# Side-chain replacements in a minibinder against a peptidyl-prolyl cis-trans isomerase

Target, peptidyl-prolyl cis-trans isomerase: MSLIATFDTSRGPIVVELYPEKAPLTVANFVNLARRGFYNGLSFHRVIADFMIQGGCPEGSGRGGPGYRFEDEANNGVGHERGVLSMANAGPNTNGSQFFITHTATPWLDGKHTVFGKVTQGLDVVDSVAQGDTINTLTIEGDTDAVLAAKADRVAEWNKILAA

Starting minibinder, 92 residues: MIEEIRKSLEEIKEVGRKIGIDDDSEDPLYLDHLIELAENDREEFIRVYRNAEKTFFPYILREYKDDDDPDVREYLRKIREFFRLLRELANR

The predicted pose of the binder on its target:
Amino acid sequence: MSLIATFDTSRGPIVVELYPEKAPLTVANFVNLARRGFYNGLSFHRVIADFMIQGGCPEGSGRGGPGYRFEDEANNGVGHERGVLSMANAGPNTNGSQFFITHTATPWLDGKHTVFGKVTQGLDVVDSVAQGDTINTLTIEGDTDAVLAAKADRVAEWNKILAA
Amino acid sequence: MIEEIRKSLEEIKEVGRKIGIDDDSEDPLYLDHLIELAENDREEFIRVYRNAEKTFFPYILREYKDDDDPDVREYLRKIREFFRLLRELANR
């Protein structure tokens, strides 16, 4: 059973297959935040034409995150093709909540940003998202309990921070 | 002209490191990619540069518009210089 994220955006749905075997820690973080409603109502605060759409900042500023940082899984054999879901960062091992979805291949990011999913429906929606468009809801289908259980100690640490 | 633009990017990176923007984050890597396009594919460079001028450049200005940190101000100044040089190259 695939692990599927659906971004219900102000421009329509984007459906993403997640890669829990390629980026288990990154997917656990994303699933945990999504199940907590962290992403609901956040904007695509940064849209760069012919590059990517970026969201997941709780402040809408590009400088916010979940209160913790975690390590890269960027050497997982998955490159930045058109329509991948990848982590934004401020350098090595600074992943938080911010992510981007590519408009086009961005191979210069390979090995530096963790690709953790691919768009399976709604690439036309990705192309249409403008700065300020919103994620109304972000829902995850599939065996999310298994993904979180595989990283239970880290998820517990993160949830202490998110509850504070 | 490419060498001048590369020097400009190195100055952006130097200031960026002072404000927590590592050379391997998405923004410096994207700017480096623009230079590679300028060297290797002028038609694609022009297309990508014009999109960057309309989206990337205003976003950076907006993200930091109320930050009084002198290093942030210098970072923005270096970004403006970089895009000025790209504009000159695009218009050749």

The target site combines strands bearing H45, R46, I48, F51, M52, Q54 and F100 with a helical segment bearing W108 and L109. Surrounding loops supply A49, D50, S61, R63, N89 to P92, K112, H113 and Q131. The binder meets this surface mainly through its second and third helices and the loop before helix 2.

All structures and binding effects described here are predicted by computation, and none is measured in a laboratory. Each candidate carries replacements in the binder and is compared with the template, the best design up to that point.

## L34→V and R73→Q

With L34→V and R73→Q, computed binding goes up. Neither position, in helices 2 and 4 respectively, keeps a steady contact with the target before or after. One replacement shortens a hydrophobic side chain and the other removes a positive charge, but the contacts do not explain the gain. This candidate becomes the template.

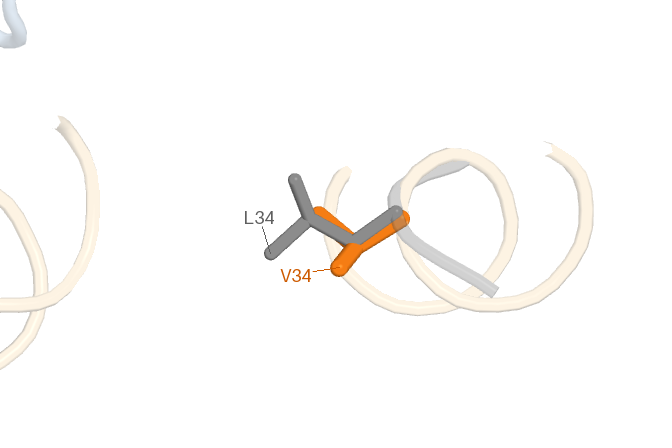
L34→V, with no target residue near enough to draw; close-ups show old side chains in gray, new ones in orange and target residues in blue. The close-ups each come from a single predicted structure, whose polar contacts are dashed; only those that persist from model to model count as bonds in the text.

## E26→L and Y30→F

Combining E26→L and Y30→F in helix 2 leaves computed binding about level. Binder E26 forms a salt bridge with target R46 and hydrogen bonds with Q54, N89 and H113. Leucine gives these up, keeps the packing against target A88 and H113, and reaches F100 and L109. Binder residue 30 rests on target F51 with or without its hydroxyl. Hydrophobic packing may roughly compensate for the lost polar bonds, and the template is unchanged.

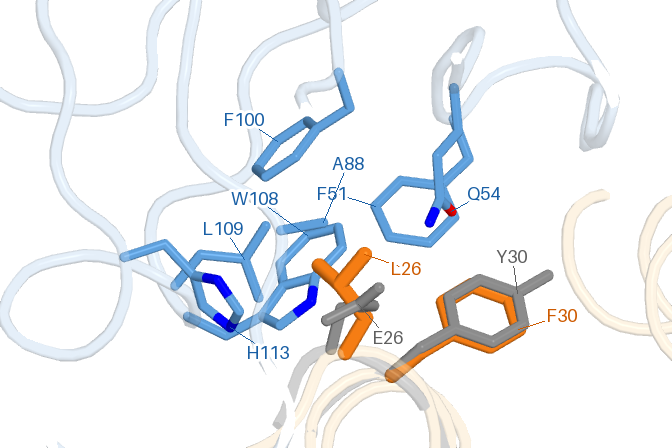
E26→L and Y30→F among target F51, Q54, A88, F100, W108, L109 and H113.

## D24→S and H33→K

The candidate with D24→S and H33→K is a far poorer predicted binder, and its position on the target is uncertain. In the template, loop residue D24 pairs with target K112 and hydrogen-bonds through its backbone to H113, while H33 of helix 2 lies against target W108. Serine lacks the charge for a salt bridge and lysine lacks a ring to set against tryptophan, so either could be responsible.

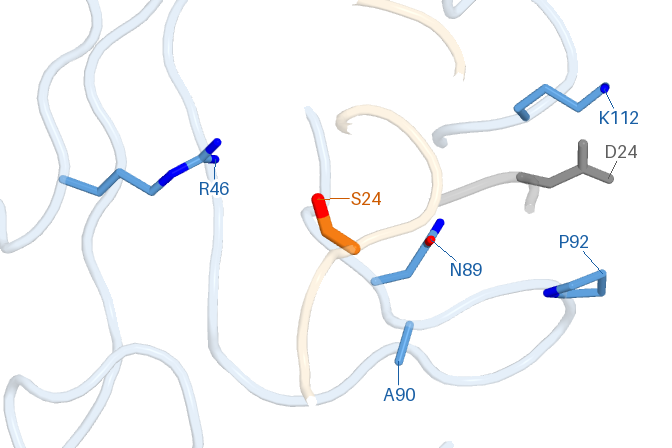
D24→S overlaid on the template's pose, with target R46, N89, A90, P92 and K112.

## Y30→G and R62→K

Computed binding falls steeply with Y30→G and R62→K, and no reliable binding mode emerges. Glycine removes the ring that binder Y30 places on target F51 and may also loosen helix 2. Lysine keeps the charge of binder R62, in helix 3, but might not reproduce its hydrogen bond to target Q131. The glycine is chemically the more drastic change, although its effect is not isolated.

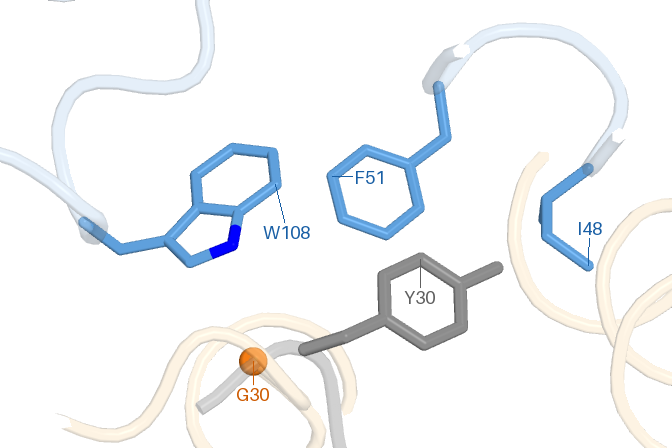
Y30→G superimposed on the template's pose, near target I48, F51 and W108.

## E26→L and N51→G

Together, E26→L and N51→G make a better predicted binder. In place of glutamate's polar network, binder L26 sits among target F51, M52, F100, L109 and H113, a largely nonpolar pocket that plausibly suits leucine. In helix 3, binder N51 touches target A49 and hydrogen-bonds to D50, whereas glycine only grazes A49. Binder Y30 also gains contact with target I48.

The same leucine gives no net gain alongside Y30→F, so the improvement cannot be assigned to it alone. Both replacements are carried into the new template.

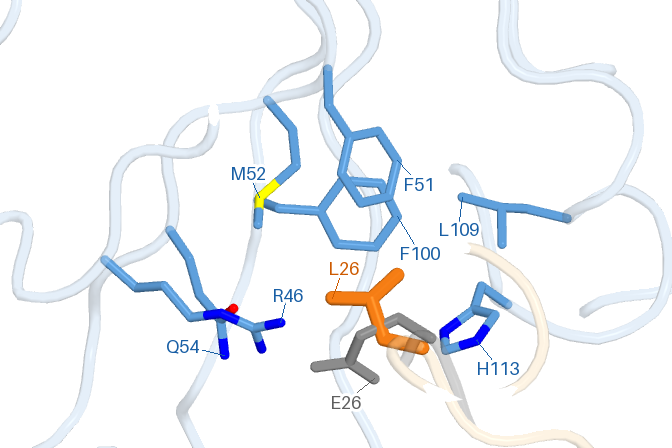
E26→L surrounded by target R46, F51, M52, Q54, F100, L109 and H113.

## Y49→M and T55→A

Y49→M and T55→A, both in helix 3, send computed binding sharply down. Binder residue 49 has no lasting target contact in either form. Binder T55 packs against target I48 and A49 and hydrogen-bonds to the A49 backbone, while alanine retains only the I48 contact. Losing the threonine hydroxyl is a plausible cause, though methionine could also disturb the binder's own packing.

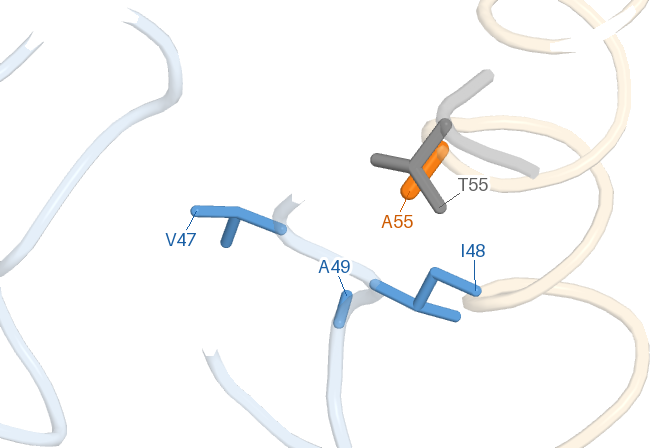
T55→A beside target V47, I48 and A49.

## I21→L and H33→K

Pairing I21→L with H33→K yields a much poorer predicted binder that cannot be placed with confidence. Binder I21 is a loop residue without steady target contact, so any effect there is probably indirect. Lysine again replaces the ring that meets target W108, which casts suspicion on binder position 33 without settling the matter.

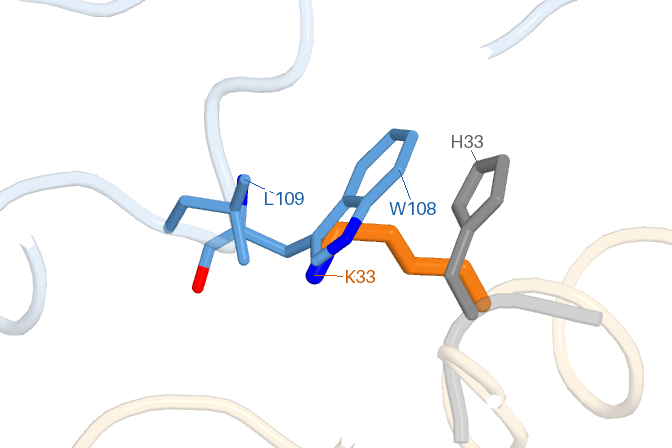
H33→K laid onto the template's pose, next to target W108 and L109.

## I21→L and A52→P

With I21→L and A52→P, computed binding drops heavily and the docking is uncertain. Neither original residue steadily touches the target. Binder A52 lies within helix 3, however, where proline would remove a backbone hydrogen bond and could displace the nearby T55 and F56. That is a likely explanation, but a contribution from the leucine is not excluded.

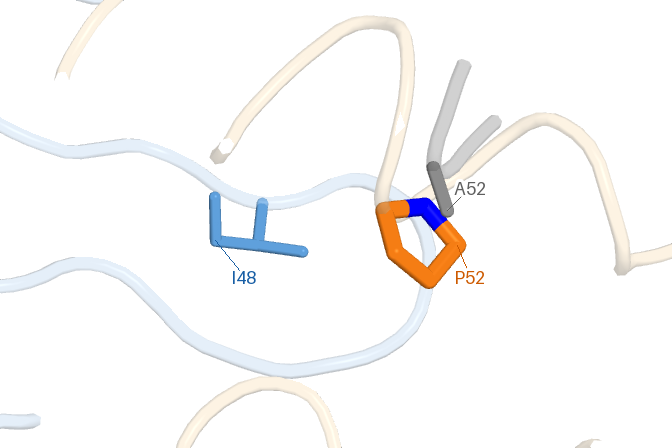
A52→P overlaid on the template's pose, with target I48.

## H33→K and A52→P

The H33→K and A52→P candidate is a far poorer predicted binder, with no dependable placement. It combines loss of the ring facing target W108 with a proline inside binder helix 3. Both interface helices may be compromised, and the two effects cannot be separated.

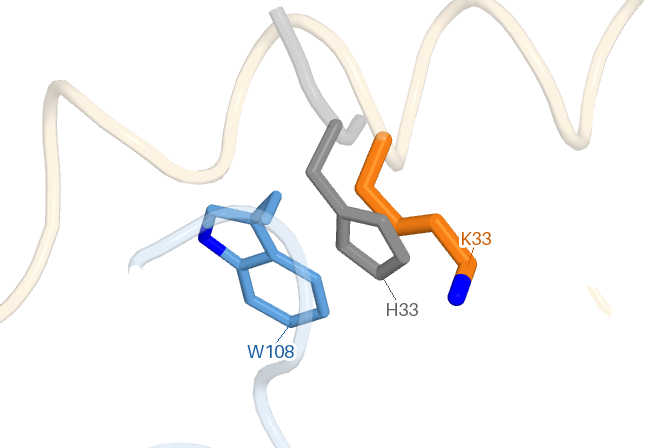
H33→K near target W108, superimposed on the template's pose.

## D24→S and H33→K with L26 and G51

On the present template, D24→S and H33→K lower computed binding greatly. This time the modelled contacts can be examined. Binder S24 loses the salt bridge and packing with target K112, and neighbouring D22 leaves target G91, suggesting that the loop disengages. Binder K33 still touches target W108. The visible losses thus lie in the loop, although lysine may be a weaker partner for the tryptophan even while touching it.

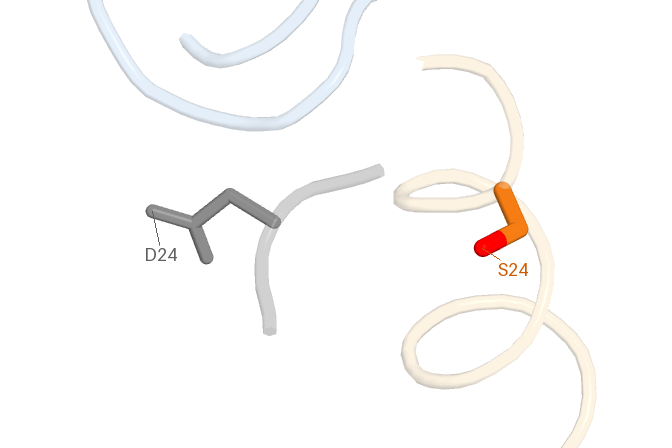
D24→S with the old binder laid onto the new pose, and no target residue close enough to draw.

## H33→K and F56→I

H33→K with F56→I gives a much poorer predicted binder whose pose is unresolved. The template sets H33 against target W108 and F56, from helix 3, against target I48. Isoleucine remains hydrophobic but is shorter and branches near the backbone, so it may cover I48 less well. With rings removed from both helices, neither replacement can be singled out.

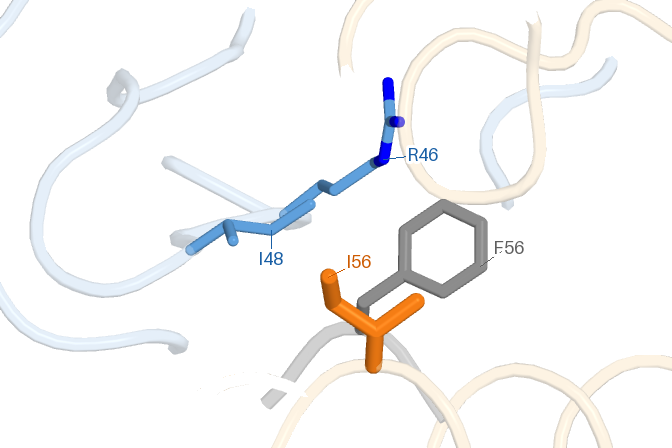
F56→I with target R46 and I48.

## G51→I and Y59→T

Computed binding is essentially unchanged by G51→I and Y59→T in helix 3. Binder I51 packs against target A49 and D50, where glycine offers almost nothing. Binder Y59 lies on target H45 and R46 and hydrogen-bonds to the S61 backbone; the smaller threonine meets I48 instead.

Elsewhere, binder E63 gains a salt bridge with target R46, while binder Y30 and T55 lose contact with I48 and T55 loses its hydrogen bond to A49. Gains and losses appear to balance, and the template stays.

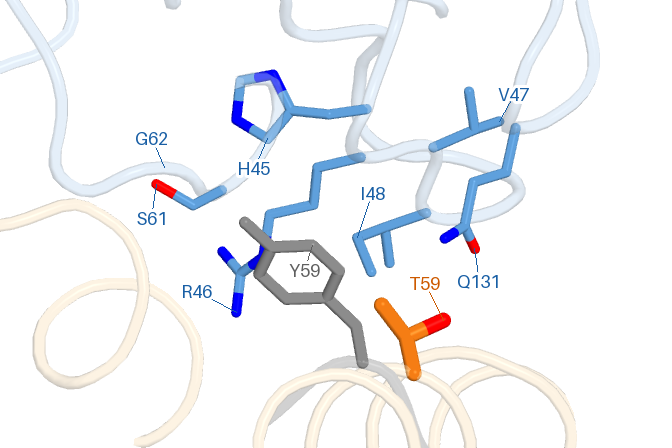
Y59→T with target H45, R46, V47, I48, S61, G62 and Q131.

## S25→V and H33→L

Introducing S25→V and H33→L brings computed binding far down and leaves the complex poorly defined. Binder S25 sits against target A90 just before helix 2, where a branched valine might crowd the loop. Leucine offers target W108 a nonpolar surface but no ring. In this pairing at least, extra hydrophobicity does not substitute for the original side chains.

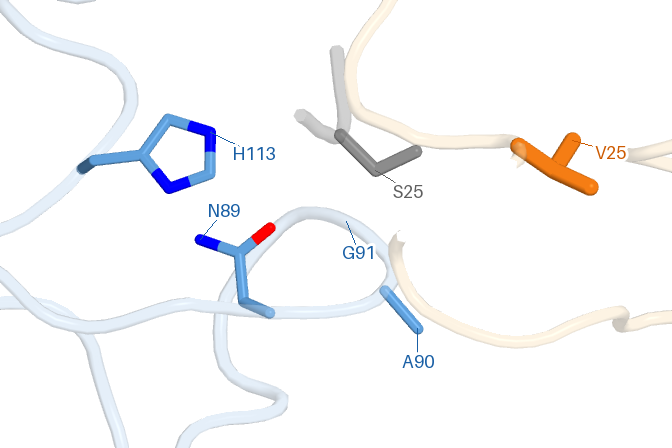
S25→V laid onto the template's pose, near target N89, A90, G91 and H113.

## L26→W and Y59→T

The candidate carrying L26→W and Y59→T is a poorer predicted binder. Binder W26 keeps target F51, M52 and H113 but exchanges F100 and L109 for R46 and Q54, suggesting that the large ring fits the pocket less well than leucine. Binder T59 retains target R46 but loses H45 and the hydrogen bond to S61. New contacts from binder R62 to target Q131 and binder E63 to target R46 do not make up the difference. Since Y59→T is tolerated alongside G51→I, tryptophan is a reasonable suspect, unless isoleucine masks a cost there.

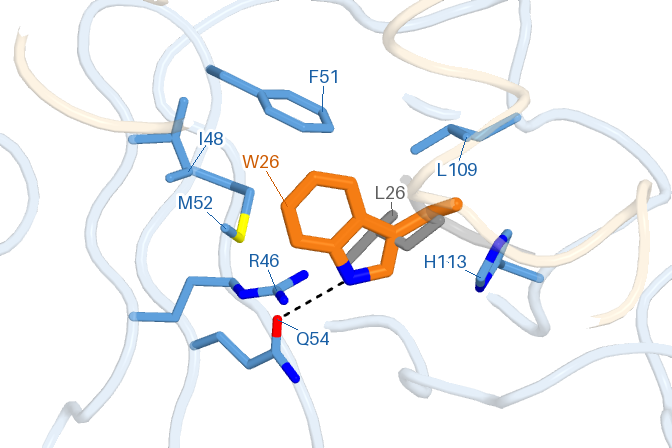
L26→W among target R46, I48, F51, M52, Q54, L109 and H113.

## H33→M and F56→L

With H33→M and F56→L, computed binding goes down by a wide margin, and the binder has no well-defined position. Both new side chains can pack hydrophobically, but neither has the flat face that the originals present to target W108 and I48. Shape may matter at one or both positions.

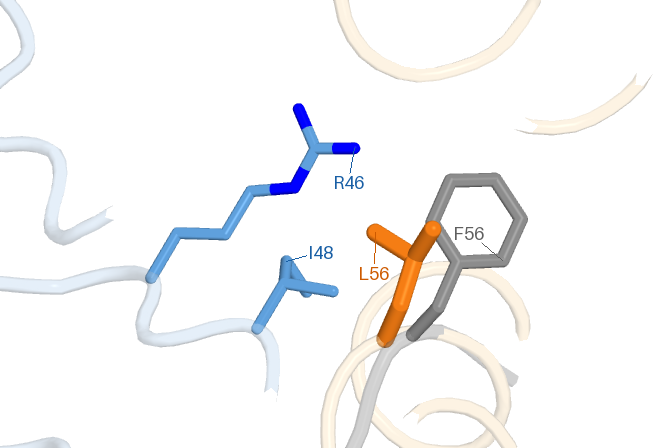
F56→L overlaid on the template's pose, beside target R46 and I48.

## F56→E and E63→Y

F56→E and E63→Y in helix 3 produce a far poorer predicted binder, and the pose shifts. Binder residue 56 leaves target I48 for F51, bringing a carboxylate to a nonpolar surface that probably suits it badly. Binder E63 only brushes target S61 and R63, and tyrosine makes no steady contact. Here the loss of F56 accompanies a decline even with H33 intact, although the tyrosine may contribute.

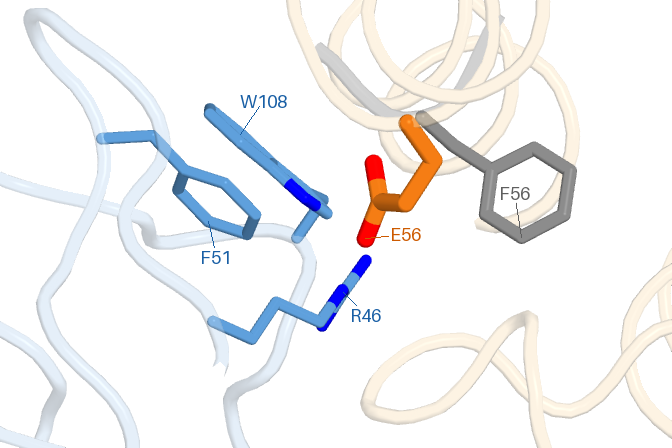
F56→E with target R46, F51 and W108, the old binder laid onto the new pose.

## D22→P and R62→Y

Computed binding goes down with D22→P and R62→Y. In the binder's loop, proline keeps the contact with target G91 and adds A90, while binder D24 gains target P92. Binder R62 lightly touches target H45 and Q131, and tyrosine holds neither. The contacts give no clear reason for the decline, which could involve loop geometry or the removed charges. The template is retained.

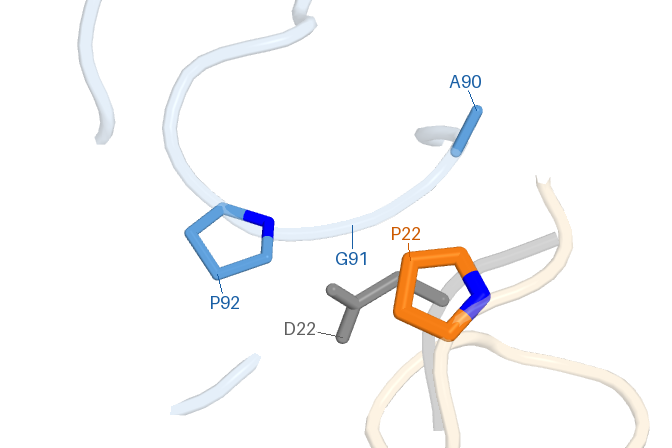
D22→P next to target A90, G91 and P92.

## The resulting design

The best design carries E26→L, L34→V, N51→G and R73→Q. It is a far better predicted binder than the starting design, and its interface is modelled with confidence.

Final sequence: MIEEIRKSLEEIKEVGRKIGIDDDSLDPLYLDHVIELAENDREEFIRVYRGAEKTFFPYILREYKDDDDPDVQEYLRKIREFFRLLRELANR

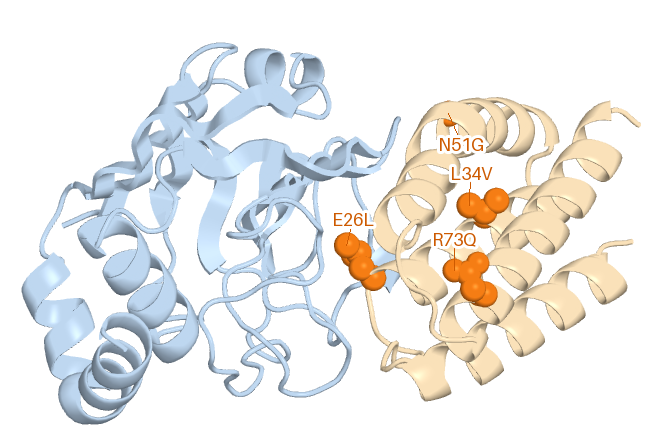
The final complex, with the target in pale blue, the binder in pale orange and side chains that differ from the start as orange spheres.

## What the target asks of a binder

The predictions favor a largely hydrophobic centre. At binder position 26, leucine suits the pocket of target F51, M52, F100, L109 and H113, with tryptophan apparently less suitable. Around it, they favor keeping rings at binder 30 against target I48 and F51, at 33 against W108, and at 56 against I48. Binder L29 adds packing on target L109 and K112.

At the rim, the favored design has an acidic residue at binder 24 for target K112, a small serine at 25 by target A90, and threonine at 55 by target I48 and A49. It also retains salt bridges from binder D27, R47 and D67 to target R46, D50 and R63 respectively, though these are not varied. Binder positions 51 and 59 appear more adaptable, at least when changed together.

The predictions argue against proline at binder 52, glycine at 30, a charge at 56, and loss of the ring at 33 or the carboxylate at 24. Because every replacement comes with a partner, each of these preferences is an inference.